This site on a Streptomyces phage tail assembly protein posed a problem of mixed chemistry. Its helices presented leucines and methionines beside glutamates and lysines, so a nanobody (VHH) had to cover greasy surface while accommodating nearby charges. All structures and outcomes here were computed, and none was measured in a lab.

Target sequence: MNAVSFDDLMGEANEKYAALPLKTRAGKTVNLRSLAMLPKEGRKTAEVLLKSMNSEGNDDSDDGTDKAEKTIRDFLTVVADDSAAMRAEVKDYPLAVLMILVEKYSGGTQSGEASGSAA

Starting nanobody: DVQLVESGGGLVQAGGSLRLSCAASGFHLGFFNAYWGRQAPGKGREWVSGIAPLDDDTAYASSVKGRFTISRDNAKNTLYLQMNNLKPEDTALYYCARGMKLLPGYIYWGQGTQVTVSS

Residues were numbered sequentially along each chain, without an antibody numbering scheme. Each step made one mutation in the working design, the best binder up to that point, and was judged against it.

## Step 1: p.Phe31Leu

The mutation p.Phe31Leu was predicted to make the binder less potent at binding the target. In CDR1, Phe31 had nestled among the target's Leu35, Leu50, Tyr105, Ser106 and Gln110. The variant could not be placed reliably, but leucine was probably too small to fill this pocket. Phe31 stayed.

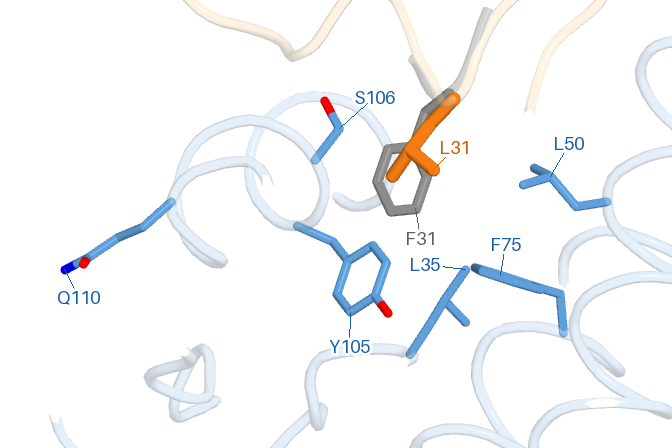
The p.Phe31Leu site, with the old side chain gray, the new one orange and target residues, including Leu35, Leu50 and Tyr105, blue. Each close-up shows one of several predicted models, with close polar atoms joined by dashes; the text follows the consensus of the predictions, so the two can differ.

## Step 2: p.Leu103Met

When binding was modelled for p.Leu103Met, the variant bound about as strongly as the working design. This CDR3 leucine had touched target Ala68 and Leu95, and the longer methionine also reached Ile72 and Met99. Elsewhere, binder Phe31 gained a backbone hydrogen bond to target Asn54, while binder Lys101 lost its salt bridge to target Glu56. Gains and losses may have cancelled, and leucine was retained.

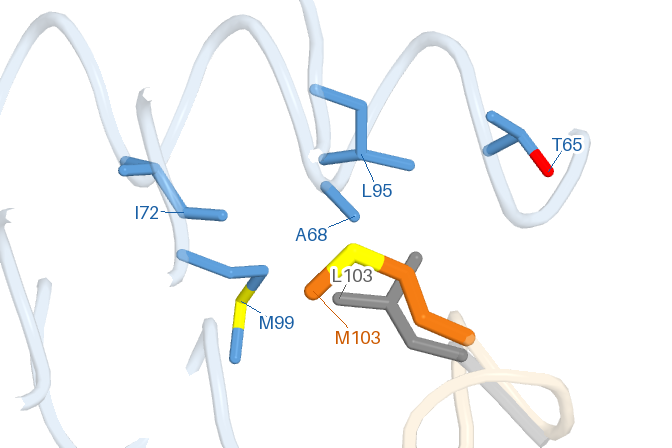
The p.Leu103Met site with target Ala68, Ile72, Leu95 and Met99.

## Step 3: p.Lys101Leu

The binder received p.Lys101Leu, and the predicted outcome was a decline in binding. Lys101 in CDR3 had lain against target Glu56 and formed a salt bridge with it. No trustworthy pose emerged, though leucine's inability to pair with the acid was a plausible cause. The mutation was dropped.

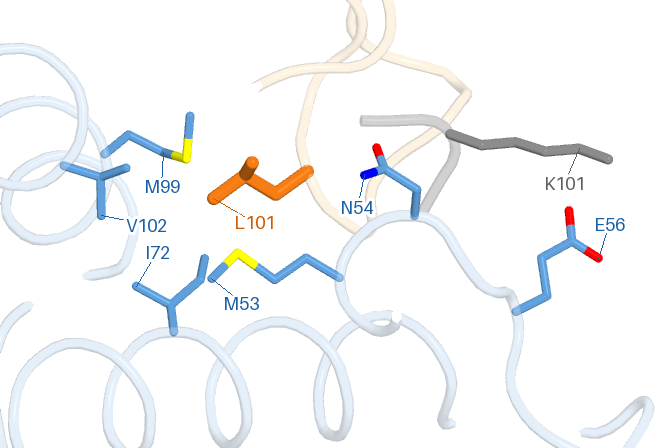
The p.Lys101Leu variant laid onto the earlier design's pose, near target Met53, Asn54 and Glu56.

## Step 4: p.Pro53Glu

Introducing p.Pro53Glu left the binder less potent in the prediction. The CDR2 proline had rested on target Asn54. The variant's placement was uncertain, but a carboxylate may have been poorly suited to the surface near target Leu50. Glutamate was not adopted.

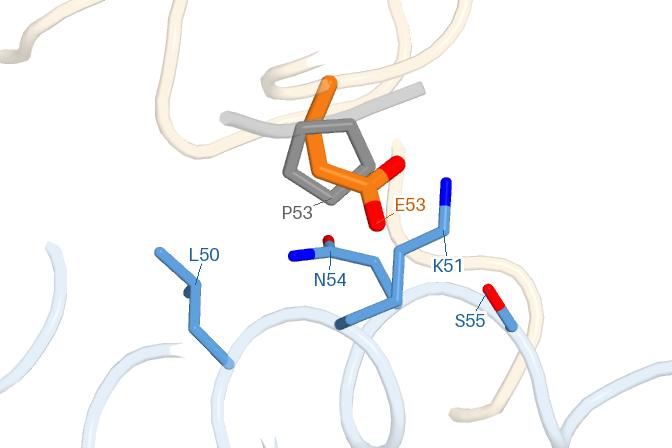
The p.Pro53Glu site with target Leu50, Lys51 and Asn54.

## Step 5: p.Phe27Pro

The p.Phe27Pro variant was computed to bind about as well as the working design. Proline preserved this CDR1 position's contact with target Glu103, suggesting that an aromatic ring was unnecessary there. Binder Asp55 and Leu103 gained packing against target Lys51 and Met99, respectively, while binder His28 lost touch with target Gln110. With no net benefit, Phe27 remained.

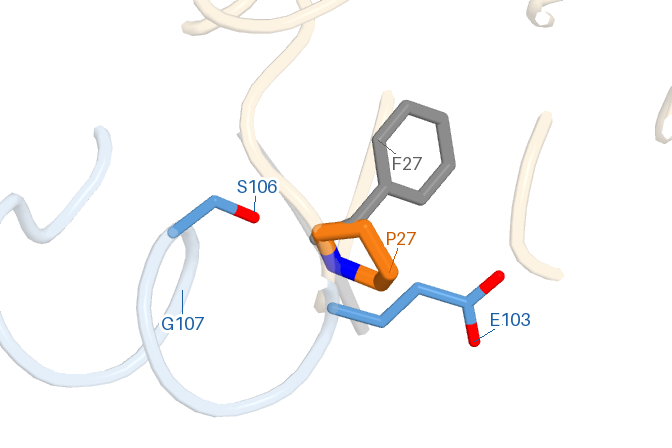
The p.Phe27Pro site with target Glu103, Ser106 and Gly107.

## Step 6: p.Met100Phe

The next change was p.Met100Phe, and predicted binding improved. Met100 in CDR3 had contacted target Met53 and Met99; phenylalanine held both and extended to Leu50. Binder Leu103 also gained target Met53, although binder Tyr106 lost target Met99. The broad, rigid ring probably filled this hydrophobic patch better than a flexible thioether chain. Phe100 entered the working design.

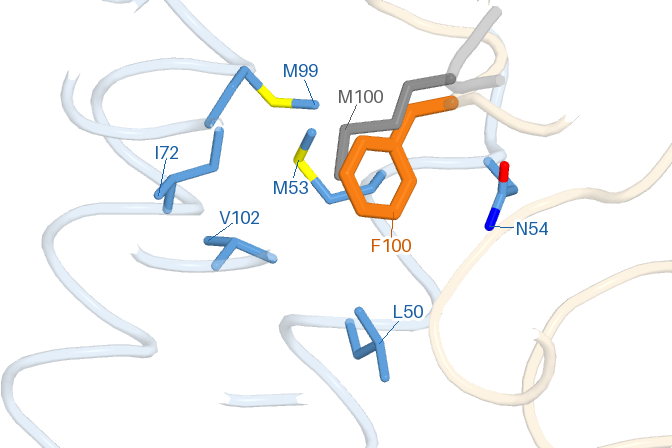
The p.Met100Phe site with target Leu50, Met53 and Met99.

## Step 7: p.Gly30Leu

Adding p.Gly30Leu was predicted to make the binder more potent. The CDR1 glycine had made no consistent contact, and leucine only grazed target Gln110, so the contacts did not explain the gain. An effect on loop shape was possible, since leucine allows less backbone freedom than glycine. Leu30 was carried forward.

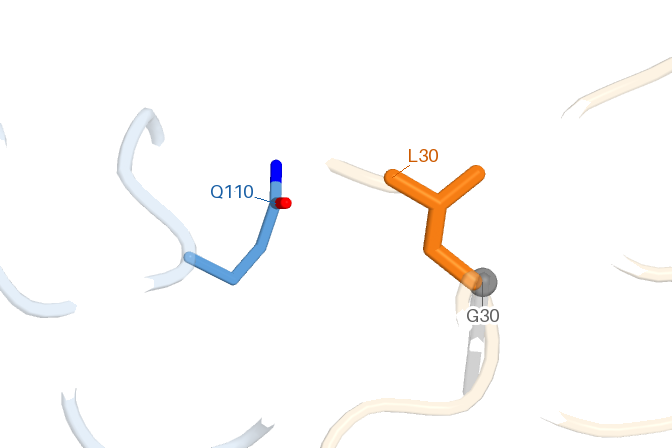
The p.Gly30Leu site with target Gln110.

## Step 8: p.Phe100Glu

With p.Phe100Glu, the modelled variant bound far less strongly than the working design. The ring had lain against target Leu50, Met53 and Met99, and no dependable pose was found after its replacement. Burying a charge among these nonpolar side chains would probably have cost hydration with little in return. Phe100 stayed.

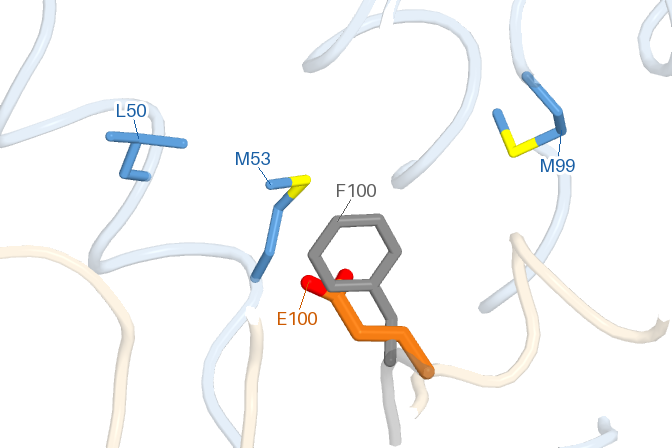
The p.Phe100Glu site with target Leu50, Met53 and Met99.

## Step 9: p.Phe100Ile

Another change at this position, p.Phe100Ile, brought a decline in predicted binding. Isoleucine still touched target Met53 and Met99 but missed Leu50. Target Met53 also lost its backbone hydrogen bond with binder Lys101 and its contact with binder Leu103, and binder Arg98 no longer packed against target Glu103. Hydrophobicity alone appeared insufficient without the ring's reach, and phenylalanine was retained.

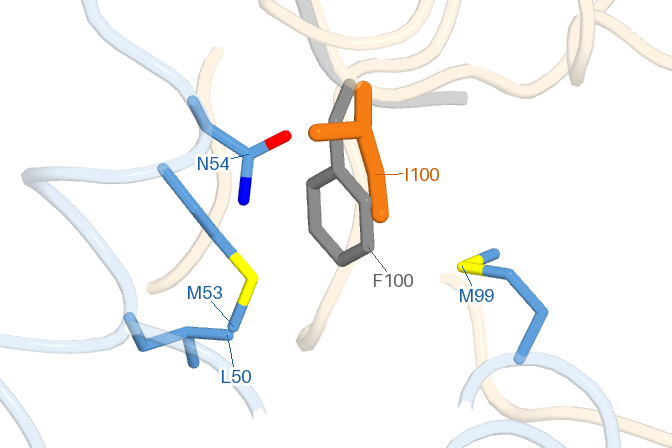
The p.Phe100Ile site with target Leu50, Met53, Asn54 and Met99.

## Step 10: p.His28Leu

The mutation p.His28Leu rendered the binder far less potent in the prediction. His28 in CDR1 had contacted target Ser106 and Gln110, with a backbone hydrogen bond to the serine. Leucine preserved the serine interactions but lost Gln110. Binder Val2 and Phe27 also came away from target Glu103, and binder Leu102 from target Ala68, suggesting a wider shift in seating. Leucine was rejected.

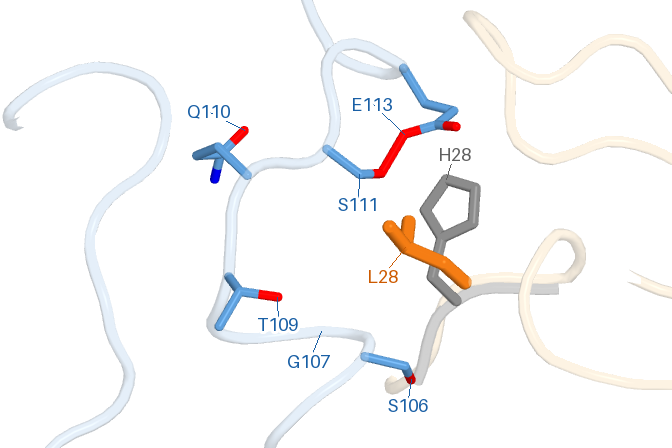
The p.His28Leu site with target Ser106, Gly107 and Gln110.

## Step 11: p.His28Thr

Assessed for binding, the p.His28Thr variant was predicted to be far weaker than the working design. Threonine added a hydrogen bond to the backbone of target Ser106, yet lost Gln110 and the same outlying contacts as leucine had. Since neither a greasy nor a small polar replacement served, the shape of the imidazole ring probably mattered. His28 remained.

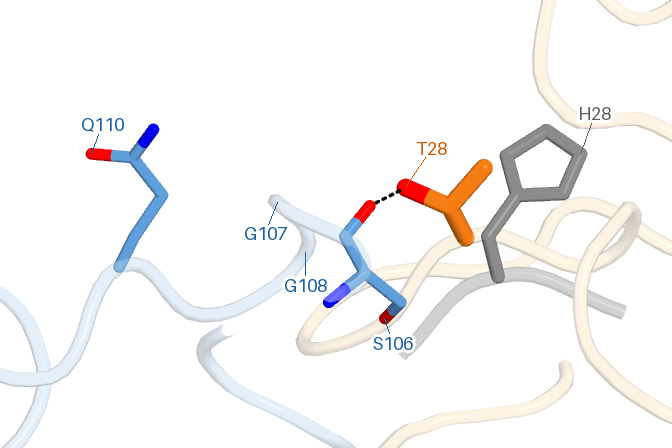
The p.His28Thr site with target Ser106, Gly108 and Gln110.

## Step 12: p.Phe31Leu

The change p.Phe31Leu was made again, now alongside Leu30 and Phe100, and predicted binding fell steeply. Leucine maintained contact with target Tyr105, Ser106 and Gln110 but not with Leu35 or Leu50, and binder Leu102 lost target Lys67. This supported the inference that the ring was needed to reach the pocket's hydrophobic side. Phe31 was kept.

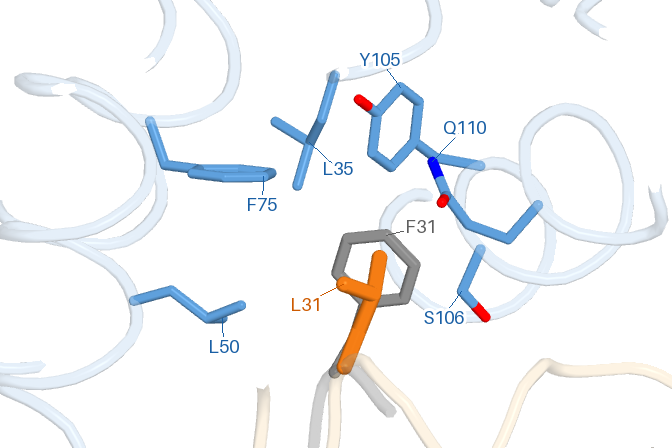
The p.Phe31Leu site with target Leu35, Leu50, Phe75 and Tyr105.

## Step 13: p.Leu102Val

Making p.Leu102Val was predicted to lower the binder's potency. Leu102 in CDR3 had touched target Met53, Lys67 and Ala68 and shared a main-chain hydrogen bond with Met53. Valine reached only Ala68, and target Met53 also lost its hydrogen bond with binder Lys101 and its packing with binder Leu103. The shorter, beta-branched residue may have unsettled the loop, and it was not adopted.

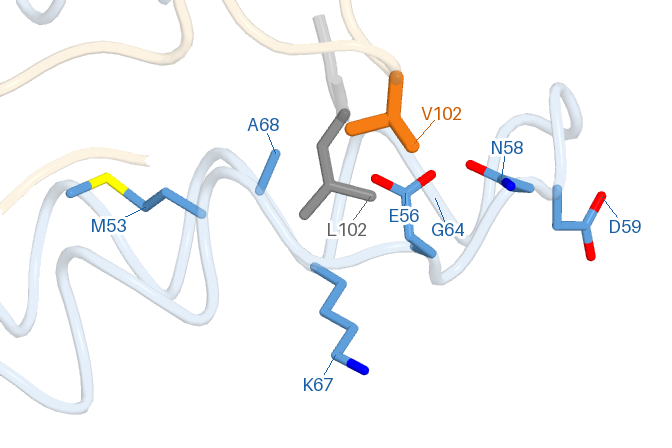
The p.Leu102Val site with target Met53, Lys67 and Ala68.

## Step 14: p.Phe27Arg

When p.Phe27Arg was modelled, the variant bound far less strongly than the working design. Phe27 had leaned on target Glu103, but despite that nearby acid, arginine yielded no reliable pose. Given the earlier tolerance of proline, the long, charged side chain was a likelier cause than loss of aromaticity. Phe27 stayed.

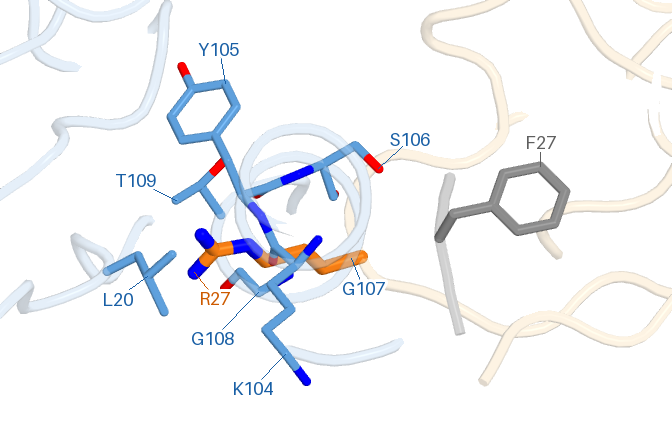
The p.Phe27Arg variant laid onto the earlier design's pose, near target Lys104, Tyr105 and Ser106.

## Step 15: p.Leu54His

The binder was given p.Leu54His, and the computed result was a large decline in binding. Leu54 in CDR2 had sat against target Glu47, Leu50 and Lys51. The variant's position was unresolved, but a polar ring may have fitted poorly against the target leucine and the hydrocarbon stems of its charged neighbours. The mutation was dropped.

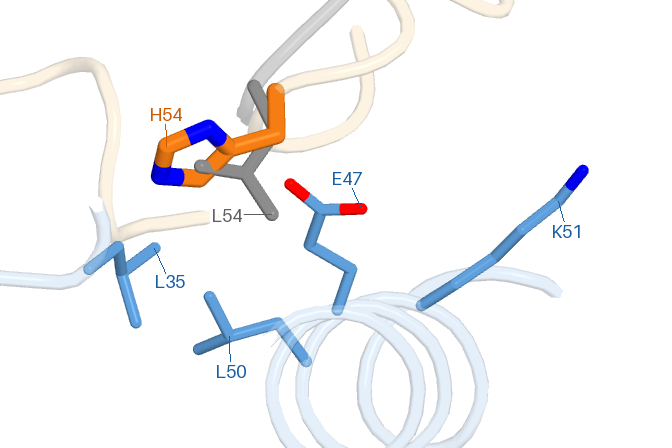
The p.Leu54His site with target Glu47, Leu50 and Lys51.

## Step 16: p.Pro53Leu

With p.Pro53Leu, the binder was predicted to become more potent. Where proline had touched target Asn54, leucine lay against Leu50 and Lys51, beside binder Leu54. Together with the glutamate result, this suggested that the position suited a nonpolar side chain with greater reach. Leu53 joined the working design.

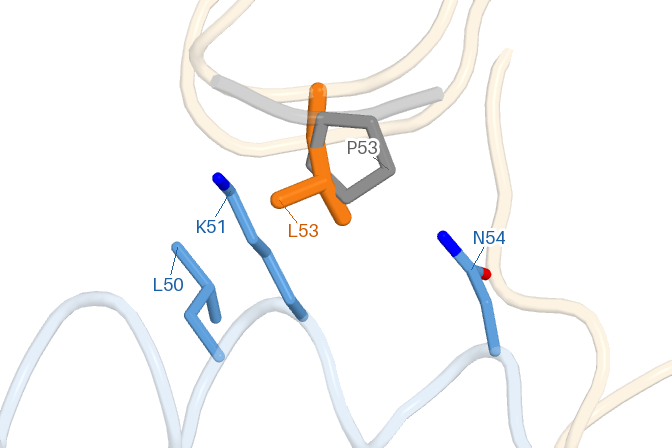
The p.Pro53Leu site with target Leu50, Lys51 and Asn54.

## Step 17: p.Tyr106Glu

The p.Tyr106Glu variant was computed to bind much more weakly than the working design. Tyr106 in CDR3 had covered target Leu95 and Met99. Glutamate gave up both contacts and sat close to target Glu103, probably adding charge repulsion to the loss of packing. Tyrosine was retained.

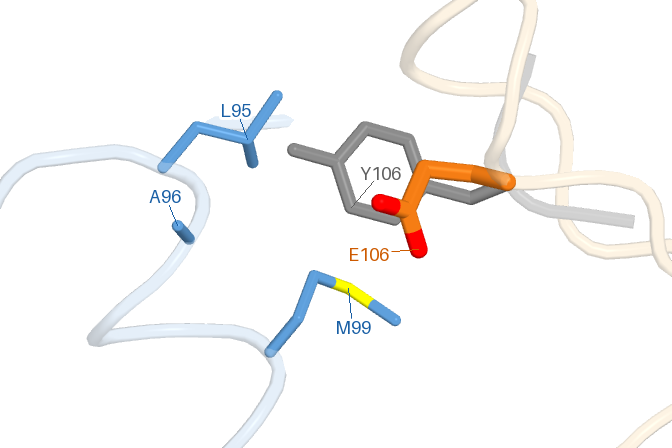
The p.Tyr106Glu site with target Leu95, Ala96 and Met99.

## What the predictions favored

The best design overall combined p.Gly30Leu, p.Pro53Leu and p.Met100Phe. It had a confidently modelled interface and was predicted to bind far better than the starting nanobody.

Final sequence: DVQLVESGGGLVQAGGSLRLSCAASGFHLLFFNAYWGRQAPGKGREWVSGIALLDDDTAYASSVKGRFTISRDNAKNTLYLQMNNLKPEDTALYYCARGFKLLPGYIYWGQGTQVTVSS

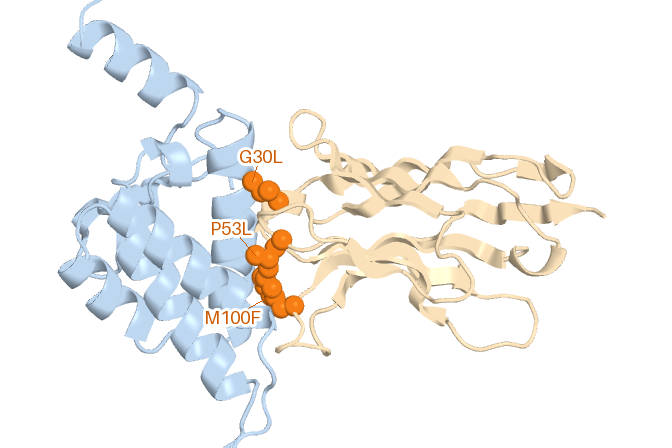
The whole final complex, with the target pale blue, the binder pale orange and side chains that differ from the start as orange spheres.

The predictions favored large nonpolar side chains against the target's helices. On the binder, that meant phenylalanine at 31 and 100, tyrosine at 106, and leucine at 53, 54 and 102. Leucine at 30 also helped, for reasons the contacts left open. Among polar binder residues, His28 was preferred beside target Ser106 and Gln110, and Lys101 opposite target Glu56. Binder Asp55 and Arg98 formed salt bridges with target Lys51 and Glu103, respectively, but were never varied.

Binder position 103 tolerated methionine, and 27 tolerated proline but not arginine. The predictions argued against smaller side chains at 31, 100 or 102, glutamate at 53, 100 or 106, histidine at 54, and leucine or threonine at 28. Overall, they favored filling the hydrophobic patches fully and placing charge where it could pair with an opposite one.